Profilin, a small actin-binding protein, poses a problem of mixed chemistry. At the site considered here, hydrophobic side chains lie among threonines and charges of both signs, so a binder has to cover greasy surface without stranding the polar groups beside it.

The target sequence: MAGWNAYIDSLMADGTCQDAAIVGYKDSPSVWAAVPGKTFVSITPAEVGVLVGKDRSSFFVNGLTLGGQKCSVIRDSLLQDGEFTMDLRTKSTGGAPTFNVTVTMTAKSEFSV

The starting nanobody: EVQLLESGGGEVQPGGSLRLSCAASGFTSIIFQMSWYRQAPGKQREWVSTIFPIGDTQYAESVKGRFTISRDNAKNTLYLQMSSLRAEDTAVYYCAARVFPGRDGFSERYWGQGTLVTVKP

Co-folded model of the target and the binder:
Amino acid sequence: MAGWNAYIDSLMADGTCQDAAIVGYKDSPSVWAAVPGKTFVSITPAEVGVLVGKDRSSFFVNGLTLGGQKCSVIRDSLLQDGEFTMDLRTKSTGGAPTFNVTVTMTAKSEFSV
Amino acid sequence: EVQLLESGGGEVQPGGSLRLSCAASGFTSIIFQMSWYRQAPGKQREWVSTIFPIGDTQYAESVKGRFTISRDNAKNTLYLQMSSLRAEDTAVYYCAARVFPGRDGFSERYWGQGTLVTVKP
């Protein structure tokens, strides 16, 4: 846990990322570390299930959510050897700015920025 | 500007060992993946191994148990320790780094120029 928080701090340190989280996706999905008071801290097991699930097509039509934040899927190679990456964009509500999100997957976890 | 510079290639006997290095410089974005790929003559470039910032690693089946990927975060340098080398490991080995944000605002991959590894028969 402490080591994961240090990685969150390092991701946030350059000032370009708005949010970040490290999420366990095996067994019982859960948030292992996140920026407090932001969106990704609220990522749910169901949302993780969509990210790492076998269905790689429905979310291009329907989008997905992260911590309740609706996102469009721009590119998906998350489960592809050598790639391990998925790119998303947040959907605007009421004219709010959108943000780009990158998800990468390891043997143990994934993170979003 | 942004550079990935591989080194450490050379000739080696079957069963031998070699350590490749990749020095990363000029990056202003966070590097969230570093990888080795290789391309043998007449073949397509194939993925070898990836390391993530938290230290997790993944390997292609053909190199598991023989190759070890590692990274020195302070030096921003990627390594590939190769052992038990075989003739089929002969290839140009490429370093790759993936950053966020890239030039289009999403993730982007950069490539090095490659270093040749020859395993003599």
């Amino acid at each position: 846990m402490a080591g994961w928080n240090a990685y969150i701090d390092s991701l946030m340190a350059d000032g370009t990322c708005q949010d970040a989280a490290i999420v366990g996706y095996k067994d019982s999905p859960s948030v292992w570390a996140a920026v407090p008071g932001k969106t990704f801290v609220s990522i749910t097991p169901a949302e993780v299930g969509v990210l790492v699930g076998k269905d790689r097509s429905s979310f291009f039509v329907n989008g997905l959510t992260l911590g309740g934040q609706k996102c469009s899927v721009i590119r998906d190679s998350l489960l592809q050897d050598g790639e391990f990456t998925m790119d998303l964009r947040t959907k605007s509500t009421g004219g709010a700015p959108t943000f780009n999100v990158t998800v990468t997957m390891t043997a143990k976890s994934e993170f979003s920025v | 500007e942004v550079q990935l510079l591989e080194s450490g290639g050379g000739e080696v006997q079957p069963g031998g060992s070699l350590r490749l290095s990749c020095a990363a410089s000029g990056f202003t974005s966070i590097i969230f993946q570093m990888s080795w790929y290789r391309q043998a003559p007449g073949k397509q470039r194939e993925w070898v191994s990836t390391i993530f910032p938290i230290g997790d690693t993944q390997y292609a089946e053909s190199v598991k148990g023989r190759f070890t990927i590692s990274r020195d975060n302070a030096k921003n340098t990627l390594y590939l320790q190769m052992s038990s080398l075989r003739a089929e490991d002969t290839a140009v080995y490429y370093c790759a780094a993936r950053v966020f944000p890239g030039r289009d605002g999403f993730s982007e991959r950069y490539w090095g120029q490659g270093t040749l590894v020859t395993v003599k028969p």

Residues are numbered sequentially along each chain, not by an antibody scheme, and every substitution is in the binder. All structures and binding outcomes here are computed, not measured.

How does predicted affinity change with Phe52Leu and Phe100Arg? In CDR2, Phe52 rests on profilin's Phe84, Met105 and Thr106, while Phe100 in CDR3 covers its Asn100, Val101, Thr102 and Val113. Predicted affinity falls. The arginine forms a salt bridge with target Asp14, but the leucine keeps only Thr106, so lost packing may outweigh the new charge pair.

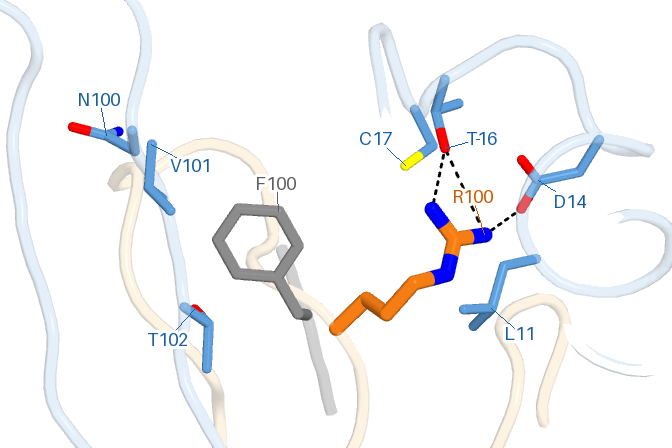
Phe100Arg, with the old side chain gray, the new one orange and target residues, including Asp14, Thr16 and Cys17, blue. Dashes in these pictures mark polar contacts in a single prediction; a bond that most other predictions lack is treated as absent in the text.

Do Ile30Leu, Phe52Tyr and Gly105Lys cost the starting design any binding? Ile30 grazes target Leu11, Phe52 lies against Phe84, and the Gly105 backbone hydrogen-bonds to target Asn100. Yes, predicted binding is lost. The tyrosine hydrogen-bonds to profilin's Thr104 and the Met105 backbone but leaves Phe84, possibly a poor trade.

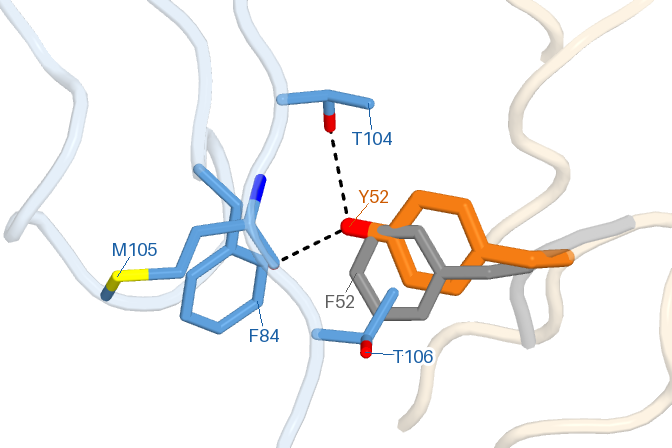
Phe52Tyr beside target Phe84, Thr104, Met105 and Thr106.

True or false: Phe52Tyr, Ile54Tyr and Asp56Leu would improve on the start? The original residues meet profilin's Phe84, its Trp4 and Tyr7, and its Thr106, respectively. False, the design is predicted to underperform. Tyr52 again leaves Phe84, Tyr54 exchanges Trp4 for target Gly3 and Ala6, and Leu56 reaches Trp4 but cannot hydrogen-bond to Thr106. Any of these could contribute.

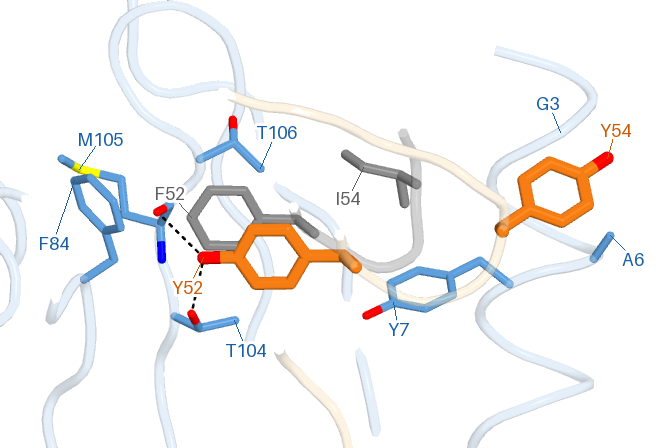
Phe52Tyr and Ile54Tyr with target Gly3, Ala6, Tyr7, Phe84 and Thr104.

What, is the predicted effect of Ile54Met, Gln58Tyr and Arg98His? Ile54 touches target Trp4 and Tyr7, Gln58 touches Phe84, and Arg98 pairs with Glu83. Neutral. Histidine gives up the salt bridge, while Tyr58 hydrogen-bonds to profilin's backbone at Ala107 and Lys108 and Met54 adds Gly3. Gains and losses may cancel, and the start remains the best design so far.

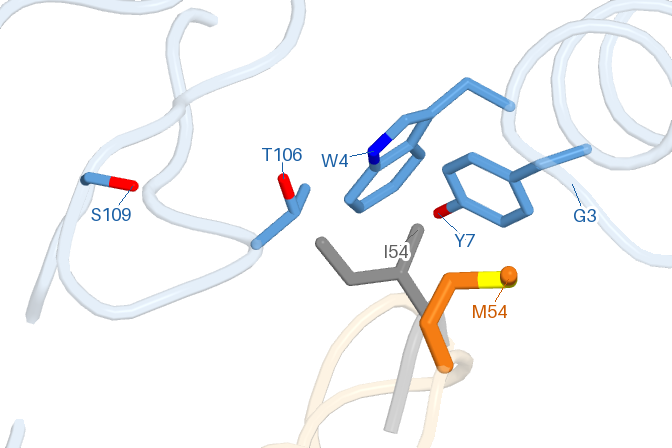
Ile54Met near target Gly3, Trp4 and Tyr7.

What happens to predicted affinity with Gln33Thr, Asp56Ser and Phe106Glu? Gln33 hydrogen-bonds to profilin's Glu83 to Thr85 stretch, Asp56 to its Thr106, and Phe106 covers its Ile74, Arg75, Asp87 and Asn100. Predicted affinity drops. The two shorter side chains lose their hydrogen bonds. Glu106 pairs with target Arg89 but sits near Asp87, probably trading good packing for repulsion.

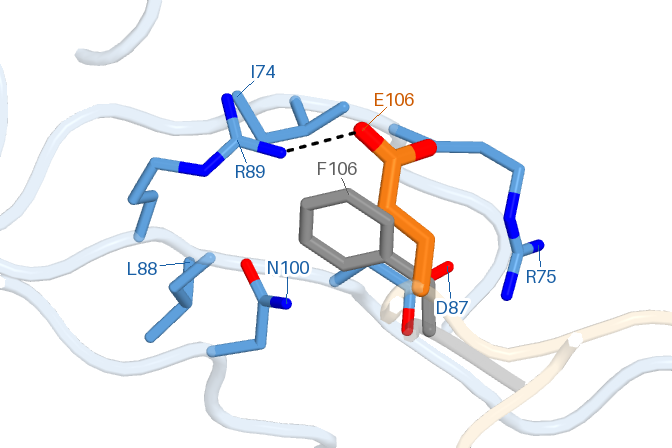
Phe106Glu among target Ile74, Asp87 and Arg89.

Is there a binding cost to Phe32Leu, Gln33Asn and Ile54Phe? In CDR1, Phe32 spans target Thr85, Thr102, Thr104 and Phe111, and Gln33 bonds to Glu83, Phe84, Thr85 and Thr104; Ile54 leans on Trp4 and Tyr7. No, predicted binding improves, and all three are carried forward. Leu32 keeps only Thr104, Asn33 only the Glu83 backbone, and Phe54 adds target Gly3. The larger ring may help, though this mostly thinner set of contacts does not explain the gain.

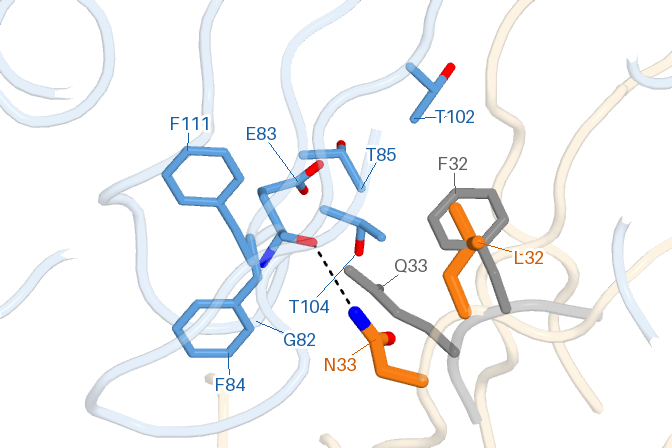
Gln33Asn and Phe32Leu facing target Glu83, Thr85, Thr104 and Phe111.

True or false: Phe52Leu, Phe54Met and Ser107Gly would beat this new best? The rings lie on profilin's Phe84 and Tyr7 patches, respectively, and Ser107 hydrogen-bonds to its Arg75 and Asp87. False, weaker binding is predicted. Leu52 slips from Phe84 toward Ala107, and Met54 and Gly107 make backbone bonds to target Thr106 and Thr102. Losing the serine hydroxyl is one plausible cause.

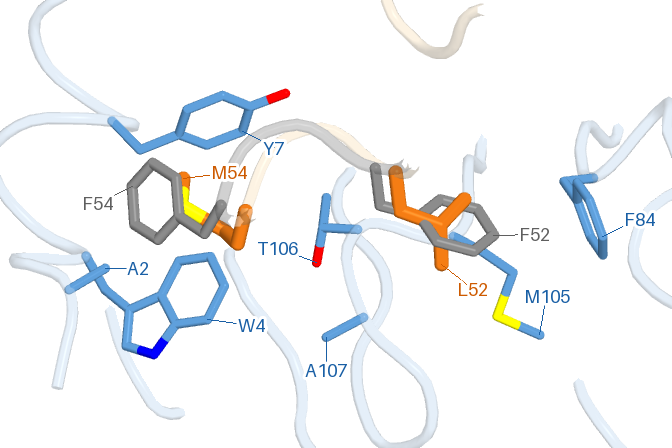
Phe52Leu and Phe54Met with target Trp4, Tyr7, Phe84 and Thr106.

In brief, what do Phe54Leu, Phe100Val and Ser107Glu do to binding? Phe54 covers target Gly3, Trp4 and Tyr7, Phe100 touches Thr102, and Ser107 links Arg75 and Asp87. The prediction is strongly negative. Leu54 lets go of Tyr7, and Val100 hardly reaches profilin. Glu107 pairs with Arg75 but approaches Asp87, so repulsion likely compounds the lost packing.

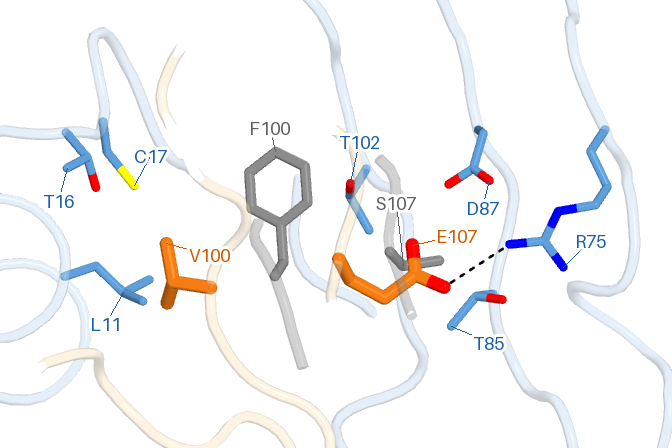
Ser107Glu and Phe100Val near target Leu11, Arg75, Asp87 and Thr102.

Where does predicted affinity go with Phe52Leu and Gly102Ser? Phe52 sits on target Phe84, Met105 and Thr106, and Gly102 has no lasting partner. Predicted affinity holds steady, and neither substitution is kept. Leucine retains those contacts and adds Ala107, while the serine only brushes target Thr16. An aromatic ring seems dispensable at binder position 52.

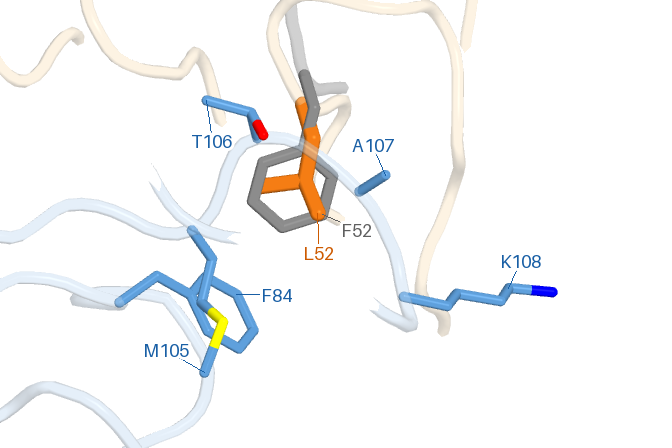
Phe52Leu against target Phe84, Met105, Thr106 and Ala107.

Do we give up any binding with Phe52Ile, Arg98Trp and Gly105Tyr? Phe52 contacts profilin's Phe84, Arg98 its Glu83 and Thr85, and the Gly105 backbone its Asn100. Yes, the predicted loss is large. The complex cannot be modelled reliably, so there are no new contacts to interpret, although crowding by two bulky rings is conceivable.

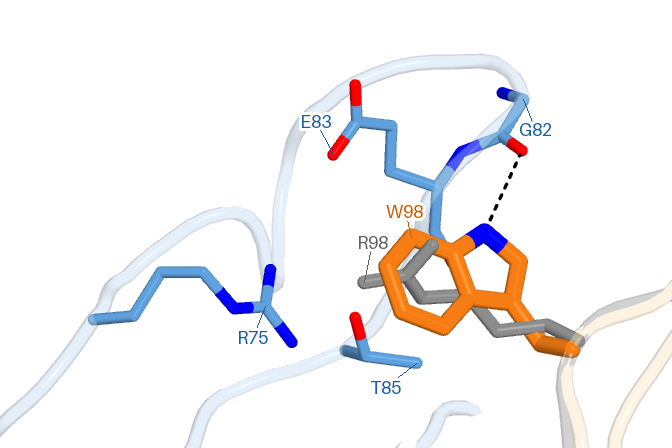
Arg98Trp with target Arg75, Gly82, Glu83 and Thr85.

True or false: Gly105Met, Phe106Asn and Ser107Gln would outperform the best design so far? This CDR3 segment holds profilin's Ile74, Arg75, Asp87 and Asn100. False, it is predicted to do far worse. The methionine lies against Asn100, but neither amide finds a stable partner, suggesting that the loop has lost an anchor.

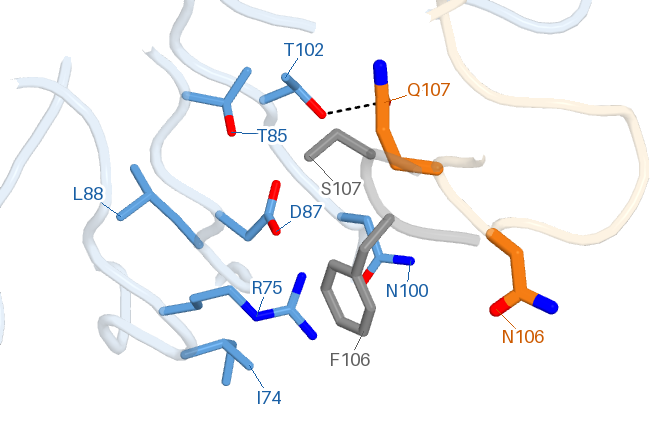
Phe106Asn and Ser107Gln near target Ile74, Arg75, Asp87 and Asn100.

Which word sums up the predicted effect of Asn33Phe, Ser35Tyr and Asp56Phe? Asn33 bonds to the backbone of target Glu83, Ser35 skims Gly82, and Asp56 touches Ala107. Negative. Phe33 settles on profilin's Phe84 and Thr85, while the other rings find nothing new. The bond to Glu83 disappears, as does one from binder Tyr37 to Gly82, perhaps leaving backbone groups unsatisfied.

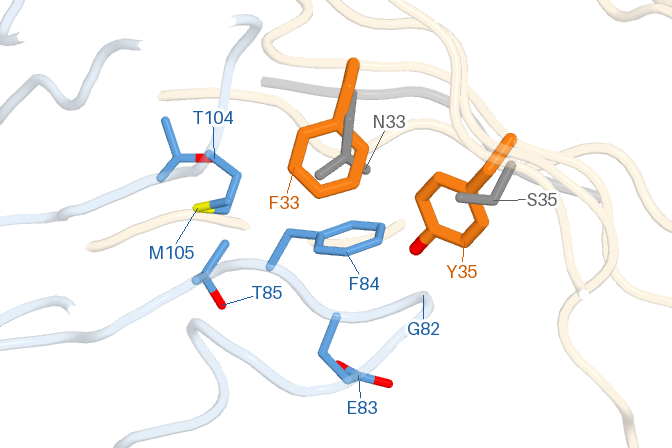
Asn33Phe and Ser35Tyr beside target Gly82, Glu83, Phe84 and Thr85.

How does predicted affinity respond to Phe52Leu and Phe100Arg now that Leu32, Asn33 and Phe54 are in place? Phe52 still covers target Phe84, Met105 and Thr106, but Phe100 holds only Thr102. Predicted affinity is about level, so the pair is not adopted. Leu52 keeps Phe84 this time, and Arg100 engages target Asp14 and Thr16. Less packing is sacrificed than before, which may explain the difference.

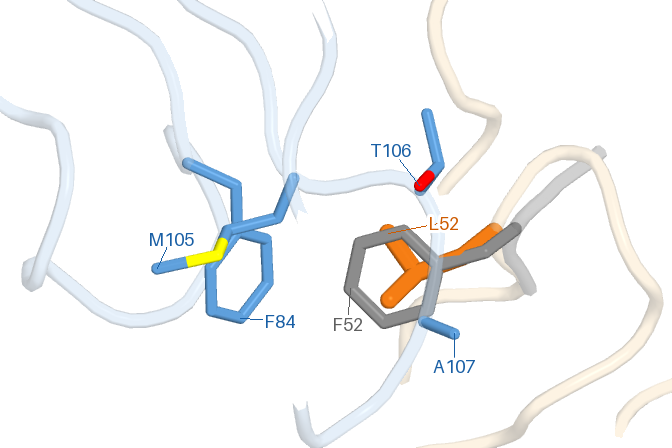
Phe52Leu with target Phe84, Met105, Thr106 and Ala107.

Do Ser35Asp and Thr50Arg come at a price? Ser35 is just within reach of target Gly82, and Thr50 rests on Phe84. Yes, much of the predicted binding is lost. Arg50 bonds to profilin's Gly82 and Glu83 backbone, but Asp35 has no steady partner, and binder Leu32, Asn33 and Phe52 all lose contacts. The long arginine may be prying its neighbors away.

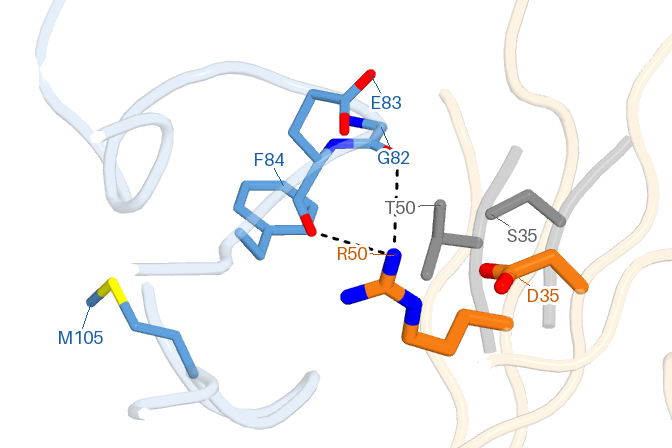
Thr50Arg and Ser35Asp facing target Gly82, Glu83 and Phe84.

True or false: Leu32Tyr with Ser107Lys would bind better? Leu32 touches target Thr104, and Ser107 bridges Arg75 and Asp87. False, it is expected to bind less well. The tyrosine stays on Thr104, while the lysine pairs with Asp87 but comes close to Arg75. This mirrors the glutamate tried there: either charge seems to attract one partner and repel the other.

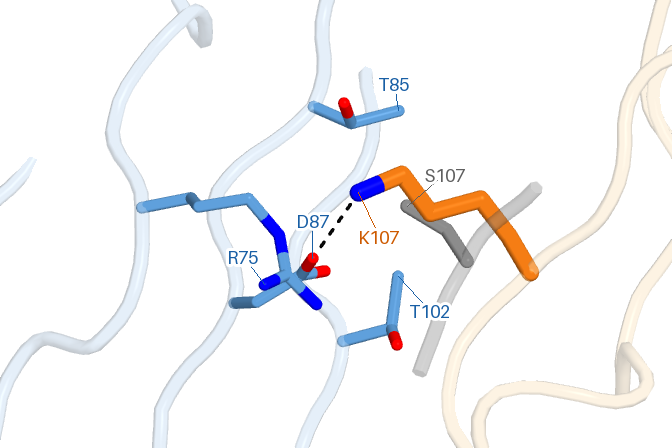
Ser107Lys among target Arg75, Thr85 and Asp87.

How do Pro53Met and Phe106Leu affect predicted binding? Pro53 meets profilin's Tyr7, and Phe106 its Ile74, Asp87 and Asn100. Positively, and both are carried forward. Met53 reaches target Leu11, and Leu106 keeps the ring's partners, while binder Phe54 moves from Gly3 and Trp4 to Thr106. A better hydrophobic fit is plausible, but neither substitution can be credited alone.

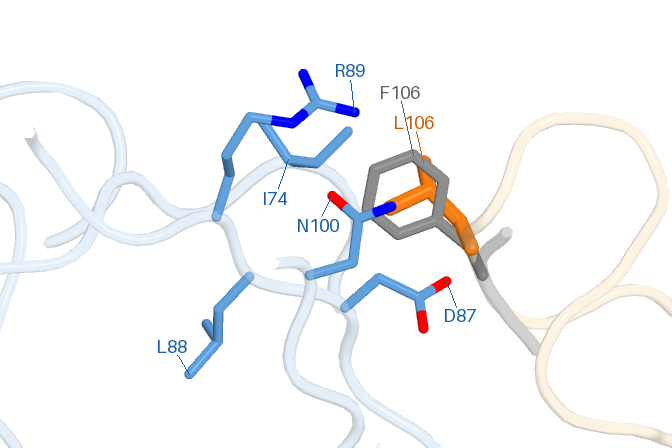
Phe106Leu against target Ile74, Asp87 and Asn100.

What change in predicted affinity follows Pro101Asp, Asp104Thr and Arg109Ser? Pro101 has no regular contact, Asp104 grazes target Asn100, and Arg109 forms a salt bridge with Glu83. Predicted affinity declines. None of the replacements engages profilin steadily, making the missing salt bridge a likely contributor.

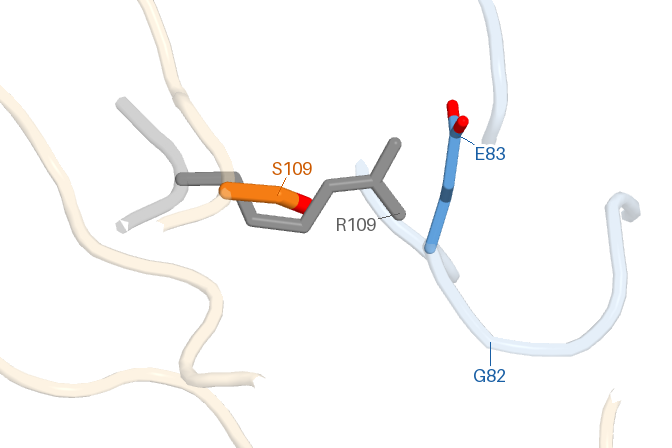
Arg109Ser near target Gly82 and Glu83.

Do Phe52Leu and Phe100Arg cost anything alongside Met53 and Leu106? Here Phe52 covers profilin's Phe84 and Met105 to Ala107, and Phe100 its Asn100 and Thr102. No, the design gains predicted binding, and the pair is kept. Leu52 preserves those partners, while Arg100 pairs with target Asp14, bonds to the Leu11 backbone and lies against Cys17. The same pair has now lost, tied and won, so its value appears to depend on the surrounding residues.

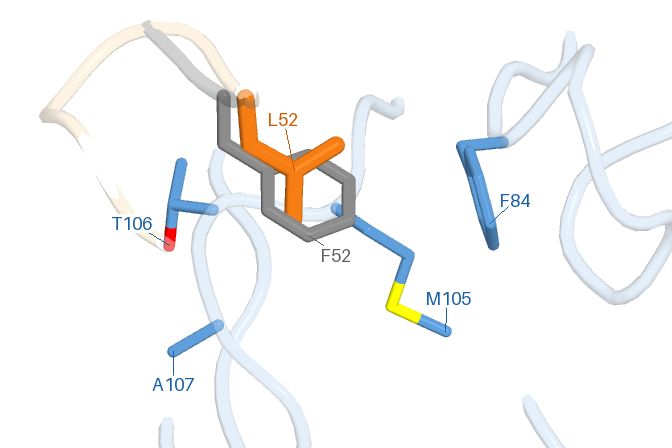
Phe52Leu beside target Phe84 and Met105 through Ala107.

True or false: Ile30Leu, Asp56Arg and Ser107Asp would surpass the best design so far? Ile30 touches target Leu11, Asp56 touches Ala107, and Ser107 bonds to Arg75 and Asp87. False, the design is predicted to fall short. Leu30 and Arg56 keep the same partners, but Asp107 only skims Arg75, pointing to the lost serine hydrogen bonds as the probable cause.

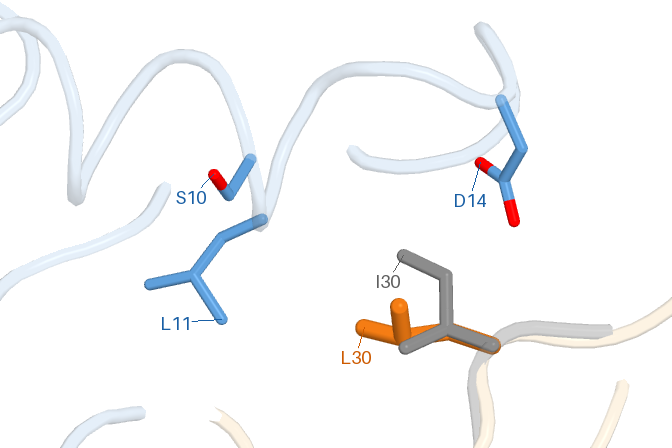
Ile30Leu near target Ser10, Leu11 and Asp14.

The best design overall carries Phe32Leu, Gln33Asn, Phe52Leu, Pro53Met, Ile54Phe, Phe100Arg and Phe106Leu. It is predicted to bind far better than the start, with a confidently modelled interface.

Its sequence: EVQLLESGGGEVQPGGSLRLSCAASGFTSIILNMSWYRQAPGKQREWVSTILMFGDTQYAESVKGRFTISRDNAKNTLYLQMSSLRAEDTAVYYCAARVRPGRDGLSERYWGQGTLVTVKP

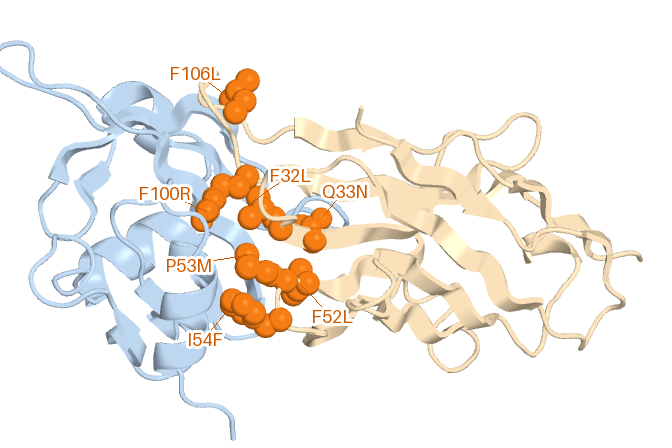
The final complex, with profilin pale blue, the binder pale orange and side chains that differ from the start as orange spheres.

What does profilin want from a binder? Because substitutions came in groups, the lessons for single positions are inferences. The predictions favor hydrophobic cover in three places: binder Trp47, Thr50 and Leu52 around target Phe84, Met53 and Phe54 on the helix bearing Tyr7 and Leu11, and Leu106 on target Ile74. Leucine can be enough at binder positions 32, 52 and 106.

Around those patches, they favor well-placed polar groups: Asn33 and Tyr37 bonding to profilin's backbone, Arg98 and Arg109 facing its Glu83 and, in a suitable background, Arg100 reaching its Asp14. The most consistent preference is for small, neutral Ser107 between target Arg75 and Asp87, since every design that replaces it is predicted to bind worse. The predictions argue against a charge there, a polar side chain at binder position 106, tyrosine at 52, and added bulk or charge at 33, 35 and 50.